Nanobody replacements against a DUF4258 domain-containing protein

A tryptophan on the last strand of the target is the most distinctive residue of this site, lying among hydrophobic side chains with charged ones nearby. The target is a DUF4258 domain-containing protein from Actinomycetes, and the binder is a nanobody of 119 residues.

Target sequence: MRIHLGLVTATPSVERKLRSKHRGLTLADVRAAIQWPAVCASAWDDHPEYGRRLMAIGNDGRGEIVCYLTPIPYWDEDADTWALRTAWRL

Starting nanobody: QVQLVESGGGLVQAGGSLRLSCTASGRTSHIEGMAWFRQAPGKEREFLATVLWHSGFTYYMDSVKGRFTISRDKGKNTVYLQMDSLKPEDTAVYYCTAYVDDPDSVEYWGQGTQVTVSS

Predicted structure:
């Protein structure tokens, strides 16, 4: 099954965490790395506490960014829209 | 808090191999991934490889793909970097990092271990 990251969204609290705790990472950086038409690697990850999340790794032109996402709605693995949970620059 | 301790560095001749280890301690249950970086004198720090902690998914920079292998042992909270076919250009301080879901910090670093590859 091919995952399509048509729109990556983030809550204000996730955006604040990325900015303050993740070396100034922004939603725009994440979108450049993984949101269509960007090409990224992805795989499902089963976290023991948070459950199933999509991992995506892409490059925003400055380097690799690792992202964890859940679909919107959370049960729809064919979703076009995805919620960013966390990300970090490699 | 997570503490990282690297080991396994040293002096090796070109063409040789080394295996680096990095053991995490403290609040390790929230580790999302671990990675290896290196920094040669006068150069910027360079990402090499990462392993995602729960899935075991690995990702490599092209410069080391095929020569370096990252692996992890979840039971020992340890990540490894097997370095084969070493070149003088691989001479650097090698750093282990851990990425955690933690309100205080997302990224922890070890102190580094020196790898020197002689011609």
């Amino acid at each position: 099954m091919r995952i399509h990251l048509g729109l990556v969204t983030a809550t204000p609290s996730v955006e604040r965490k990325l900015r303050s705790k993740h070396r100034g990472l922004t939603l725009a950086d994440v979108r450049a790395a993984i949101q269509w038409p960007a090409v990224c690697a992805s795989a499902w990850d089963d976290h023991p506490e948070y459950g199933r999340r999509l991992m995506a790794i892409g490059n925003d032109g400055r380097g690799e960014i690792v992202c964890y996402l859940t679909p919107i709605p959370y049960w729809d693995e064919d979703a076009d829209t995805w919620a960013l949970r966390t990300a970090w620059r490699l | 808090q997570v503490q990282l301790v690297e080991s396994g560095g040293g002096l090796v001749q070109a063409g040789g191999s080394l295996r680096l280890s990095c053991t995490a301690s403290g609040r390790t249950s929230h580790i999302e991934g671990m990675a290896w970086f290196r920094q040669a004198p006068g150069k910027e720090r360079e990402f090499l490889a990462t392993v995602l902690w729960h899935s075991g998914f690995t990702y490599y920079m092209d410069s080391v793909k095929g020569r370096f292998t990252i692996s992890r042992d979840k039971g020992k909270n340890t990540v490894y970097l097997q370095m084969d076919s070493l070149k003088p250009e691989d001479t650097a301080v090698y750093y282990c990092t851990a990425y955690v879901d933690d309100p205080d910090s997302v990224e922890y670093w070890g102190q580094g271990t020196q790898v020197t590859v002689s011609s």

Numbering is sequential along each chain and follows no antibody scheme. All structures are predicted, and each effect rests on a computed interface score, not a measurement. Every step makes its replacements in the running best, initially the starting nanobody, and is compared with it.

Step 1. L52Y changes a CDR2 leucine that rests against target M55, and D104E lengthens a CDR3 aspartate that grazes target K21. The variant is inferior by the score and is dropped. It has no reliable pose. Tyrosine may be too bulky beside target M55, but the two effects cannot be separated.

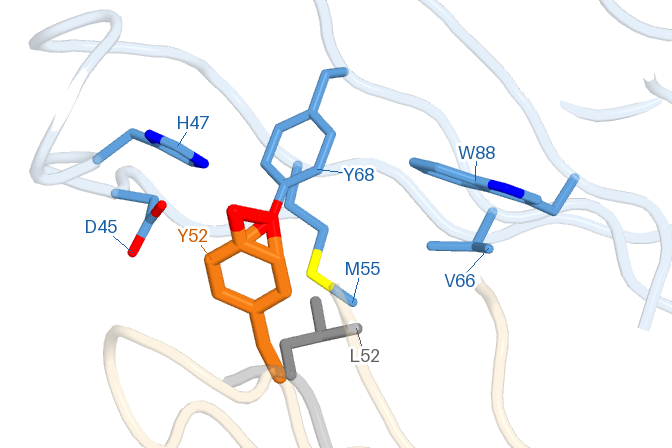
L52Y near target M55, V66 and W88, with the old side chain gray, the new one orange and target residues blue. Only one of the repeated predictions is pictured each time, with dashes for its possible hydrogen bonds; a bond that most other predictions lack is treated as absent in the text.

Step 2. L52Y returns with S55T and Y59R, all in CDR2. Binder L52 touches target M55, binder S55 has a backbone hydrogen bond to target D45, and binder Y59 lies against target I57 and E64, hydrogen bonding to the latter. Predicted affinity decreases sharply, and no dependable pose emerges. Arginine could in principle pair with target E64, but it gives up the ring that covers target I57.

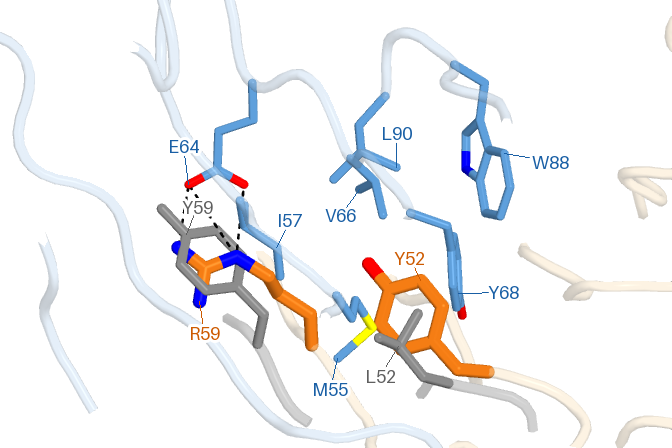
L52Y and Y59R with target M55, I57, E64 and V66.

Step 3. H54T and S55H alter neighboring CDR2 residues. The histidine packs against target H47 and P48, and the serine makes the backbone hydrogen bond to target D45. The pair is predicted to impair binding severely. With the pose uncertain, lost histidine packing and crowding at binder position 55 are both possible causes.

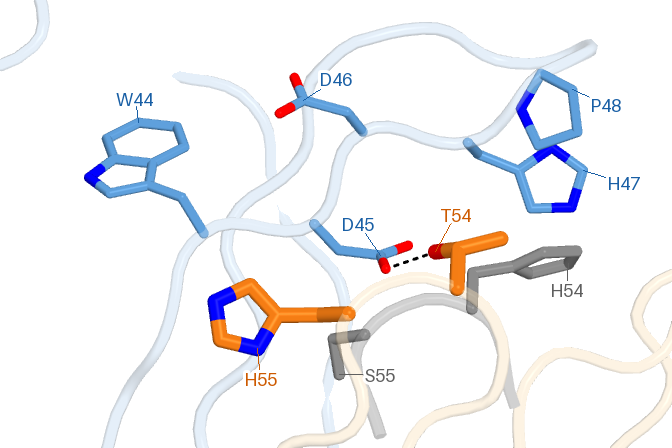
H54T and S55H beside target D45, H47 and P48.

Step 4. H30Y in CDR1 accompanies Y99T and P103D in CDR3. Binder Y99 leans on target W88 and L90, while binder H30 and P103 only brush target E49 and K21, respectively. By the score, the result is far inferior, and its placement is unresolved. Removing the tyrosine ring is the likeliest cause, since it has the most contact to lose.

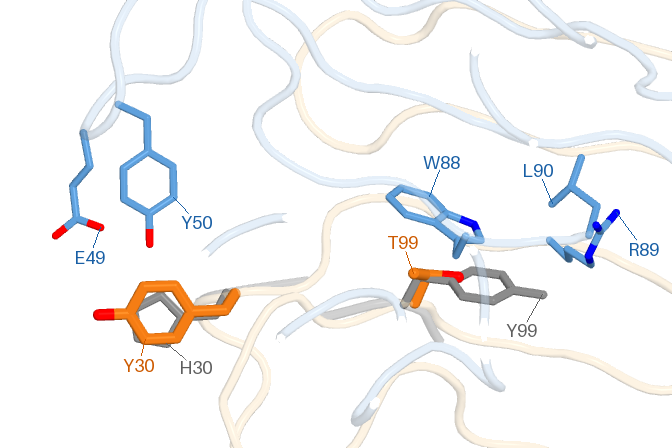
Y99T and H30Y with target E49, Y50, W88 and L90.

Step 5. L52M replaces the leucine on target M55, and P103D replaces the proline at the edge of target K21. Predicted affinity is essentially unchanged, so the starting design remains the running best. Binder M52 touches target M55 and V66, and binder D103 forms a backbone hydrogen bond to target K21. Binder D101 also gains a hydrogen bond to target T86, and binder E107 packs against target R23. These additions bring no net benefit, but a flexible hydrophobic side chain appears acceptable at position 52.

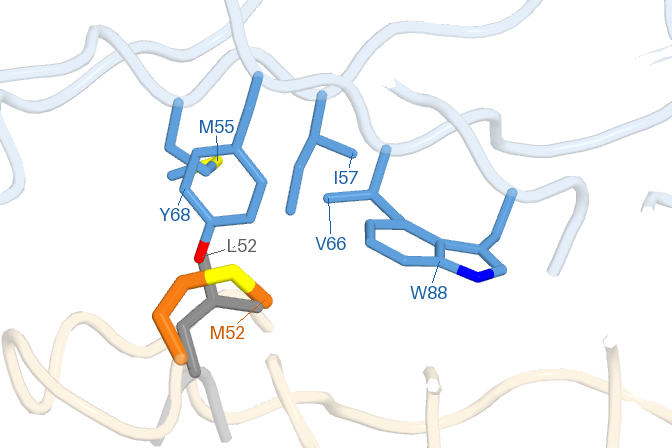
L52M among target M55, V66, Y68 and W88.

Step 6. Y59F removes the hydroxyl from the tyrosine that hydrogen bonds to target E64, and Y99A removes the ring lying on target W88 and L90. A large drop in predicted affinity follows, with no trustworthy pose. Alanine cannot cover the tryptophan, which may be explanation enough, so the value of the hydroxyl on binder Y59 stays unknown.

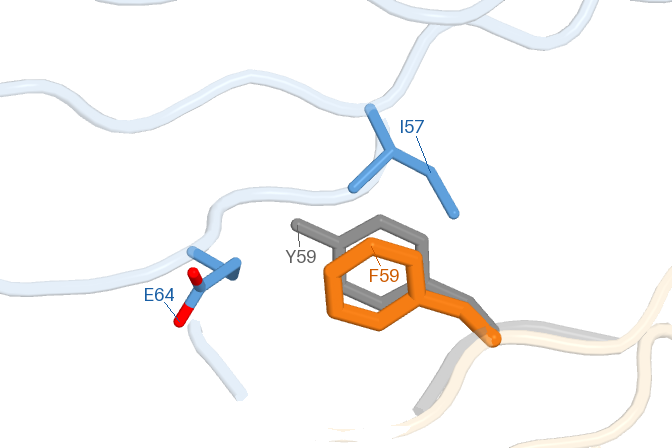
Y59F near target I57 and E64, with the variant laid onto the earlier design's pose.

Step 7. F57A alone shortens the CDR2 phenylalanine that packs against target M55 and I57. This replacement is predicted to impair binding greatly, and the nanobody no longer has a well-defined placement. The loss belongs to this one position, probably because a methyl group cannot bury the hydrophobic strand surface that the ring covers.

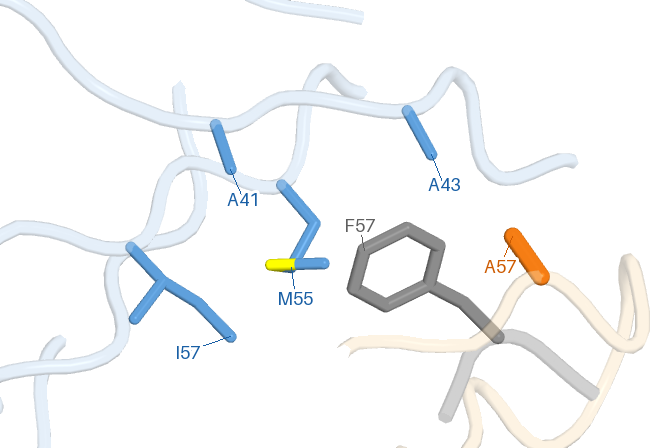
F57A over target A41, A43, M55 and I57.

Step 8. E32N changes a CDR1 glutamate that forms a salt bridge with target R53 and touches target W88. Y99I changes the tyrosine on target W88 and L90. The variant is much inferior by the score and lacks a credible pose. Asparagine carries no charge to pair with arginine, and isoleucine offers no flat ring, so either could contribute.

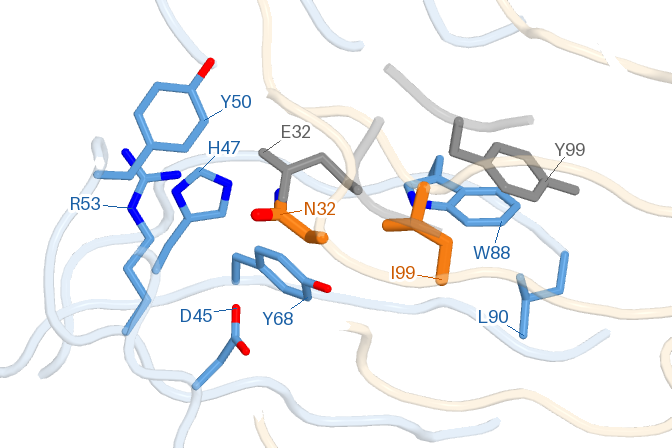
E32N and Y99I around target R53, W88 and L90.

Step 9. F57N and Y59H replace the two CDR2 aromatics that share target I57, the first also touching target M55 and the second target E64. Predicted affinity decreases steeply, and the pose is indeterminate. As with alanine in step 7, a small side chain at binder position 57 probably leaves the hydrophobic patch poorly covered.

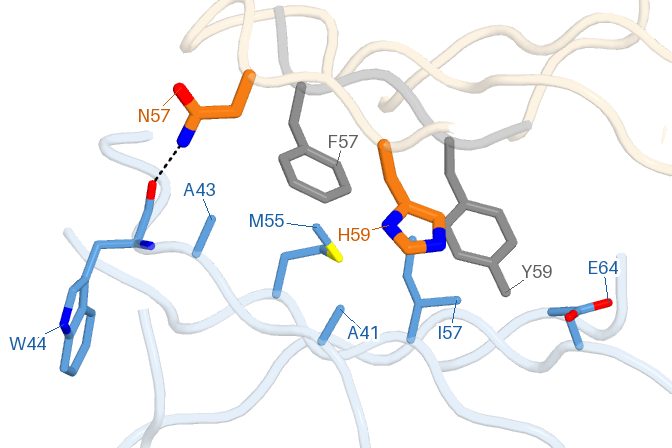
Y59H and F57N with target M55, I57 and E64.

Step 10. Y99G deletes the side chain resting on target W88 and L90, and P103E puts an acid where proline grazes target K21. Together they are predicted to impair binding heavily, leaving no reliable pose. A similar acid at position 103 is tolerated in step 5, so suspicion falls on the missing tyrosine.

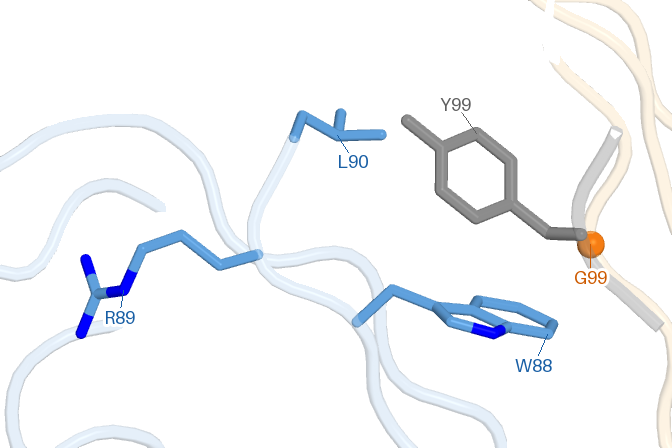
Y99G beside target W88, R89 and L90.

Step 11. E32L exchanges the glutamate that pairs with target R53 and touches target W88 for a hydrophobic residue. S105A changes a CDR3 serine with no stable target contact. The variant is superior by the score and becomes the running best. Binder L32 nestles among target H47, Y50, Y68 and W88, while binder A105 lightly touches target K17 and H22. Binder D101 now bridges to target R53 and gains a backbone hydrogen bond to target Y50, which binder H30 also packs against. Leucine plausibly suits this aromatic cluster while another acid serves the arginine, although neither replacement is tested alone.

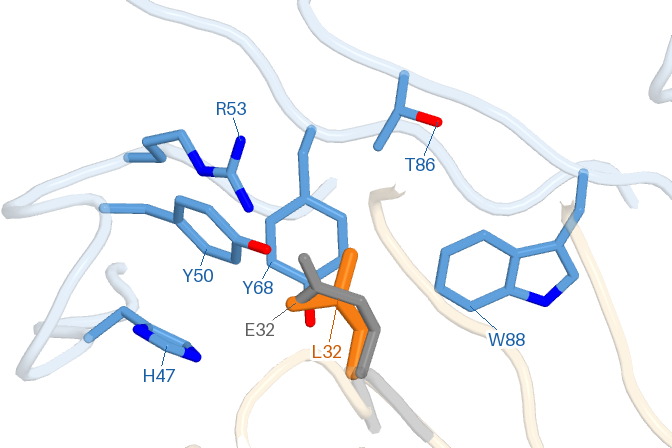
E32L among target H47, Y50, R53, Y68 and W88.

Step 12. L32E, L52E and D101F are made together. Binder L32 occupies the aromatic cluster and binder L52 touches target M55. Binder D101 pairs with target K17 and R53 and also contacts target Y50 and T86. Predicted affinity decreases greatly, with no dependable pose. Glutamate at position 32 is compatible with the starting pose, so the likelier causes are the charge placed against target M55 and the salt bridges forfeited at binder position 101.

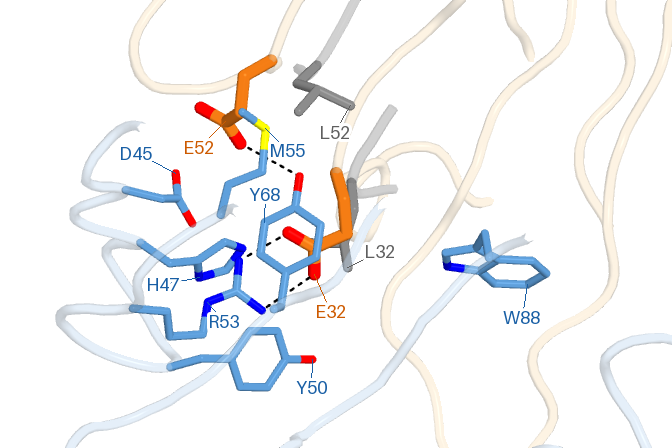
L32E and L52E with target Y50, R53, M55 and W88.

Step 13. L32K, L52S and Y99R replace the leucine in the aromatic cluster, the leucine on target M55 and the tyrosine on target W88 and L90. The combination is far inferior by the score, and the pose shifts. Binder K32 retains only target Y68 and W88, and binder R99 touches target V66 and W88. Binder S52 still touches target M55 and hydrogen bonds to target D45, but binder H30 and D101 both lose target Y50. Two new positive charges probably fit poorly on a largely hydrophobic surface bordered by target R53.

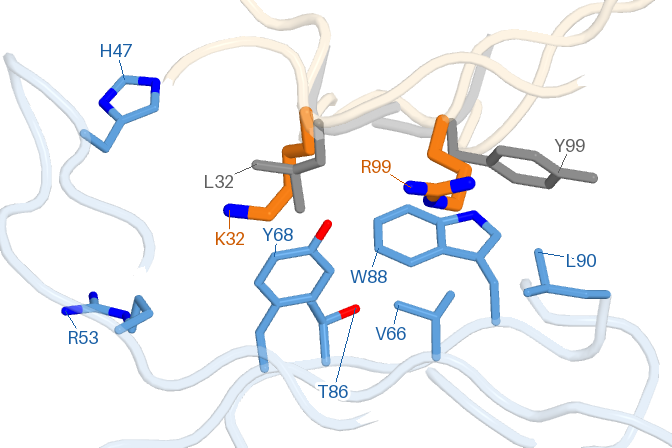
L32K and Y99R near target R53, V66, Y68 and W88.

Step 14. Y59K alone replaces the tyrosine that packs against target I57 and E64 and hydrogen bonds to that glutamate. The change is predicted to impair binding severely, and no convincing pose results. A possible salt bridge to target E64 does not appear to substitute for the ring's packing, consistent with the arginine variant in step 2.

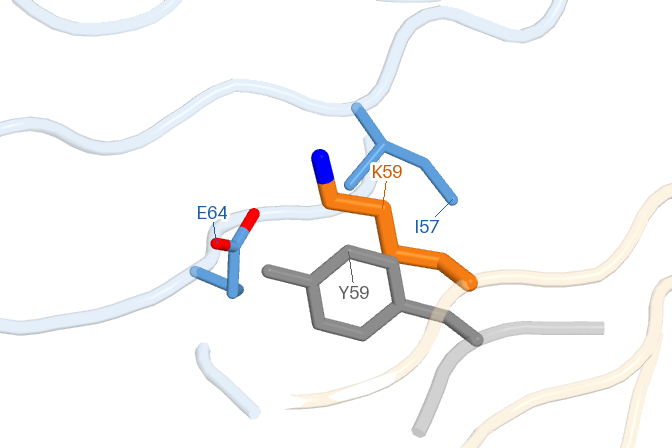
Y59K next to target I57 and E64.

Step 15. L32E restores glutamate in place of the leucine among target H47, Y50, Y68 and W88. H54N replaces the histidine on target H47 and P48, and D104N neutralizes the aspartate grazing target K21. Predicted affinity increases, and all three are carried forward. Binder E32 again pairs with target R53 and touches target W88, while binder N104 remains peripheral. Binder N54 hydrogen bonds to target D45 and the backbone of target D46, and packs against target D45 and H47. Binder Y99 gives up target L90 but gains hydrogen bonds to target H22 and T86. Binder H30 loses its packing on target Y50, and binder D101 its hydrogen bond there. The asparagine's bonds along the strand are a plausible source of the gain, though not an isolated one.

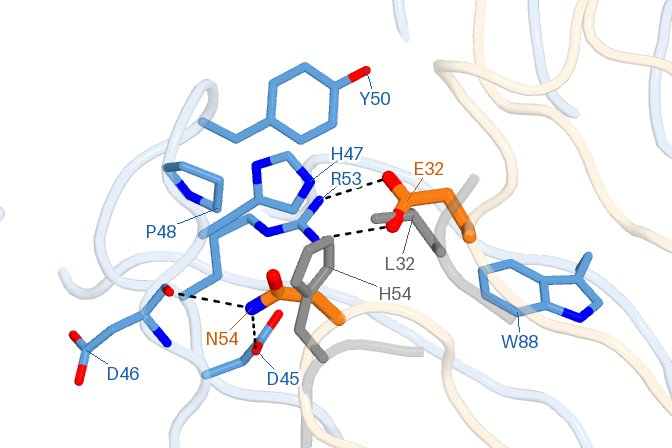
L32E and H54N with target D45, D46, H47, R53 and W88.

Step 16. G33A adds a methyl group where CDR1 skims target W88, and A105S changes a residue now without stable contact. Y99H replaces the tyrosine that hydrogen bonds to target H22 and T86 and packs against target H22 and W88. By the score, this variant is far inferior. Binder A33 and H99 both touch target W88, but the tyrosine's hydrogen bonds are gone and binder L52 loses its own contact with the tryptophan. Histidine may be too short, or the added methyl may disturb the packing.

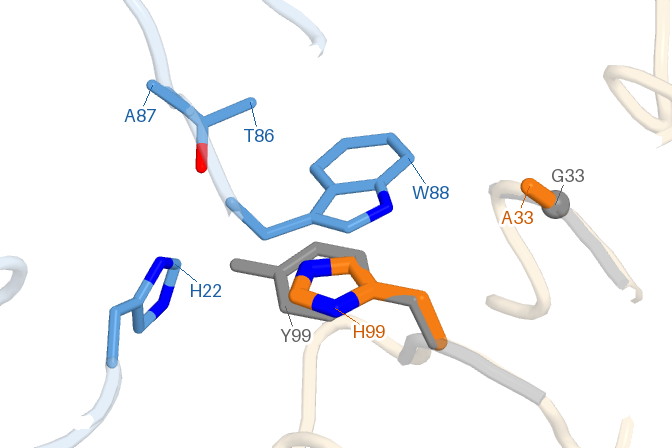
Y99H and G33A around target H22, T86 and W88.

Step 17. S55G removes a serine now only marginally in contact with target D45, and Y59W enlarges the ring lying on target I57 and E64. Predicted affinity falls markedly, and the pose is unresolved. Tryptophan may not fit the tyrosine's space, or glycine may loosen CDR2.

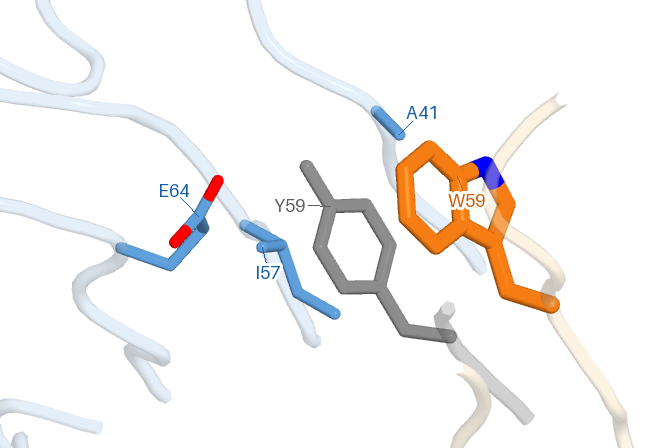
Y59W near target A41, I57 and E64.

Step 18. D102G alone removes a CDR3 aspartate that has no stable target contact. It is predicted to improve binding and is retained. Binder G102 only brushes target K17, binder A105 now packs against that lysine, and binder Y99 loses target H22. These contacts do not clearly explain the gain, although glycine may let the loop settle differently.

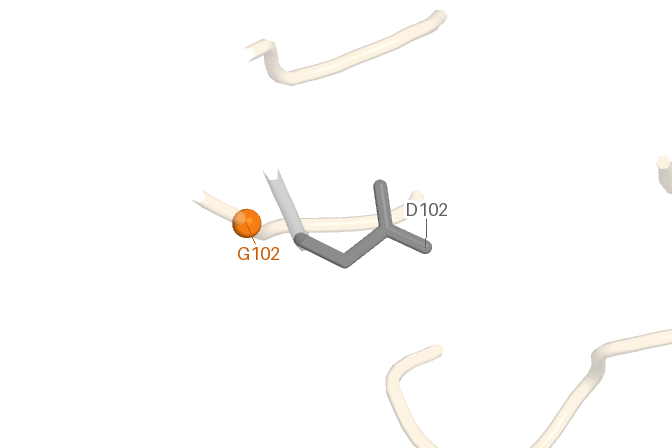
D102G, with no target residue close enough to be drawn.

The design from step 18 is the best overall. It differs from the start by H54N, D102G, D104N and S105A, is far superior by the score, and has a confidently predicted interface.

Final nanobody: QVQLVESGGGLVQAGGSLRLSCTASGRTSHIEGMAWFRQAPGKEREFLATVLWNSGFTYYMDSVKGRFTISRDKGKNTVYLQMDSLKPEDTAVYYCTAYVDGPNAVEYWGQGTQVTVSS

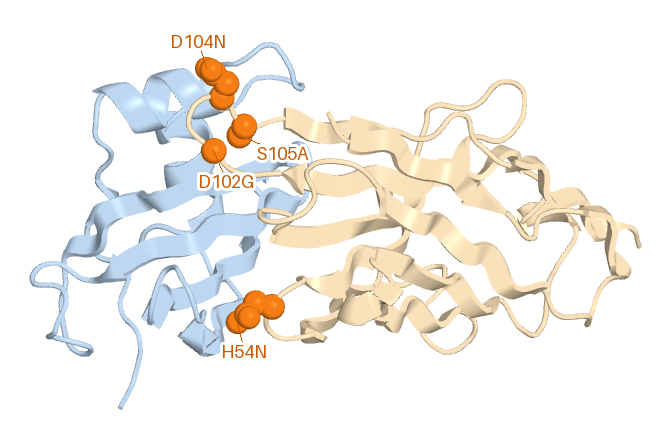
The whole final complex, with the target pale blue, the binder pale orange and side chains that differ from the start as orange spheres.

The predictions favor a binder that covers the hydrophobic strand surface around target W88, M55 and I57. Binder F57 and Y59 have the most direct support, since shrinking the first to alanine or changing the second to lysine is enough for a large predicted loss. Tyrosine is also favored at binder position 99, where it packs against target W88 and hydrogen bonds to target T86 and the backbone of target A87. Every variant lacking it fares much worse, though always with other replacements. Binder position 52 suits leucine or methionine, and binder F37, F47 and T50 cover target L90.

Around this core, the predictions favor matched polar groups: binder N54 against target D45 and D46, and binder E32, D101 and E107 paired with target R53, K17 and R23, respectively. Leucine is also accommodated at binder position 32, in a design where binder D101 takes over target R53. The rest of CDR3 appears more permissive, with glycine favored at position 102. The changes to avoid, on these predictions, are shrinking the binder's central aromatics, trading them for basic side chains, and placing polar or bulky residues at binder position 52.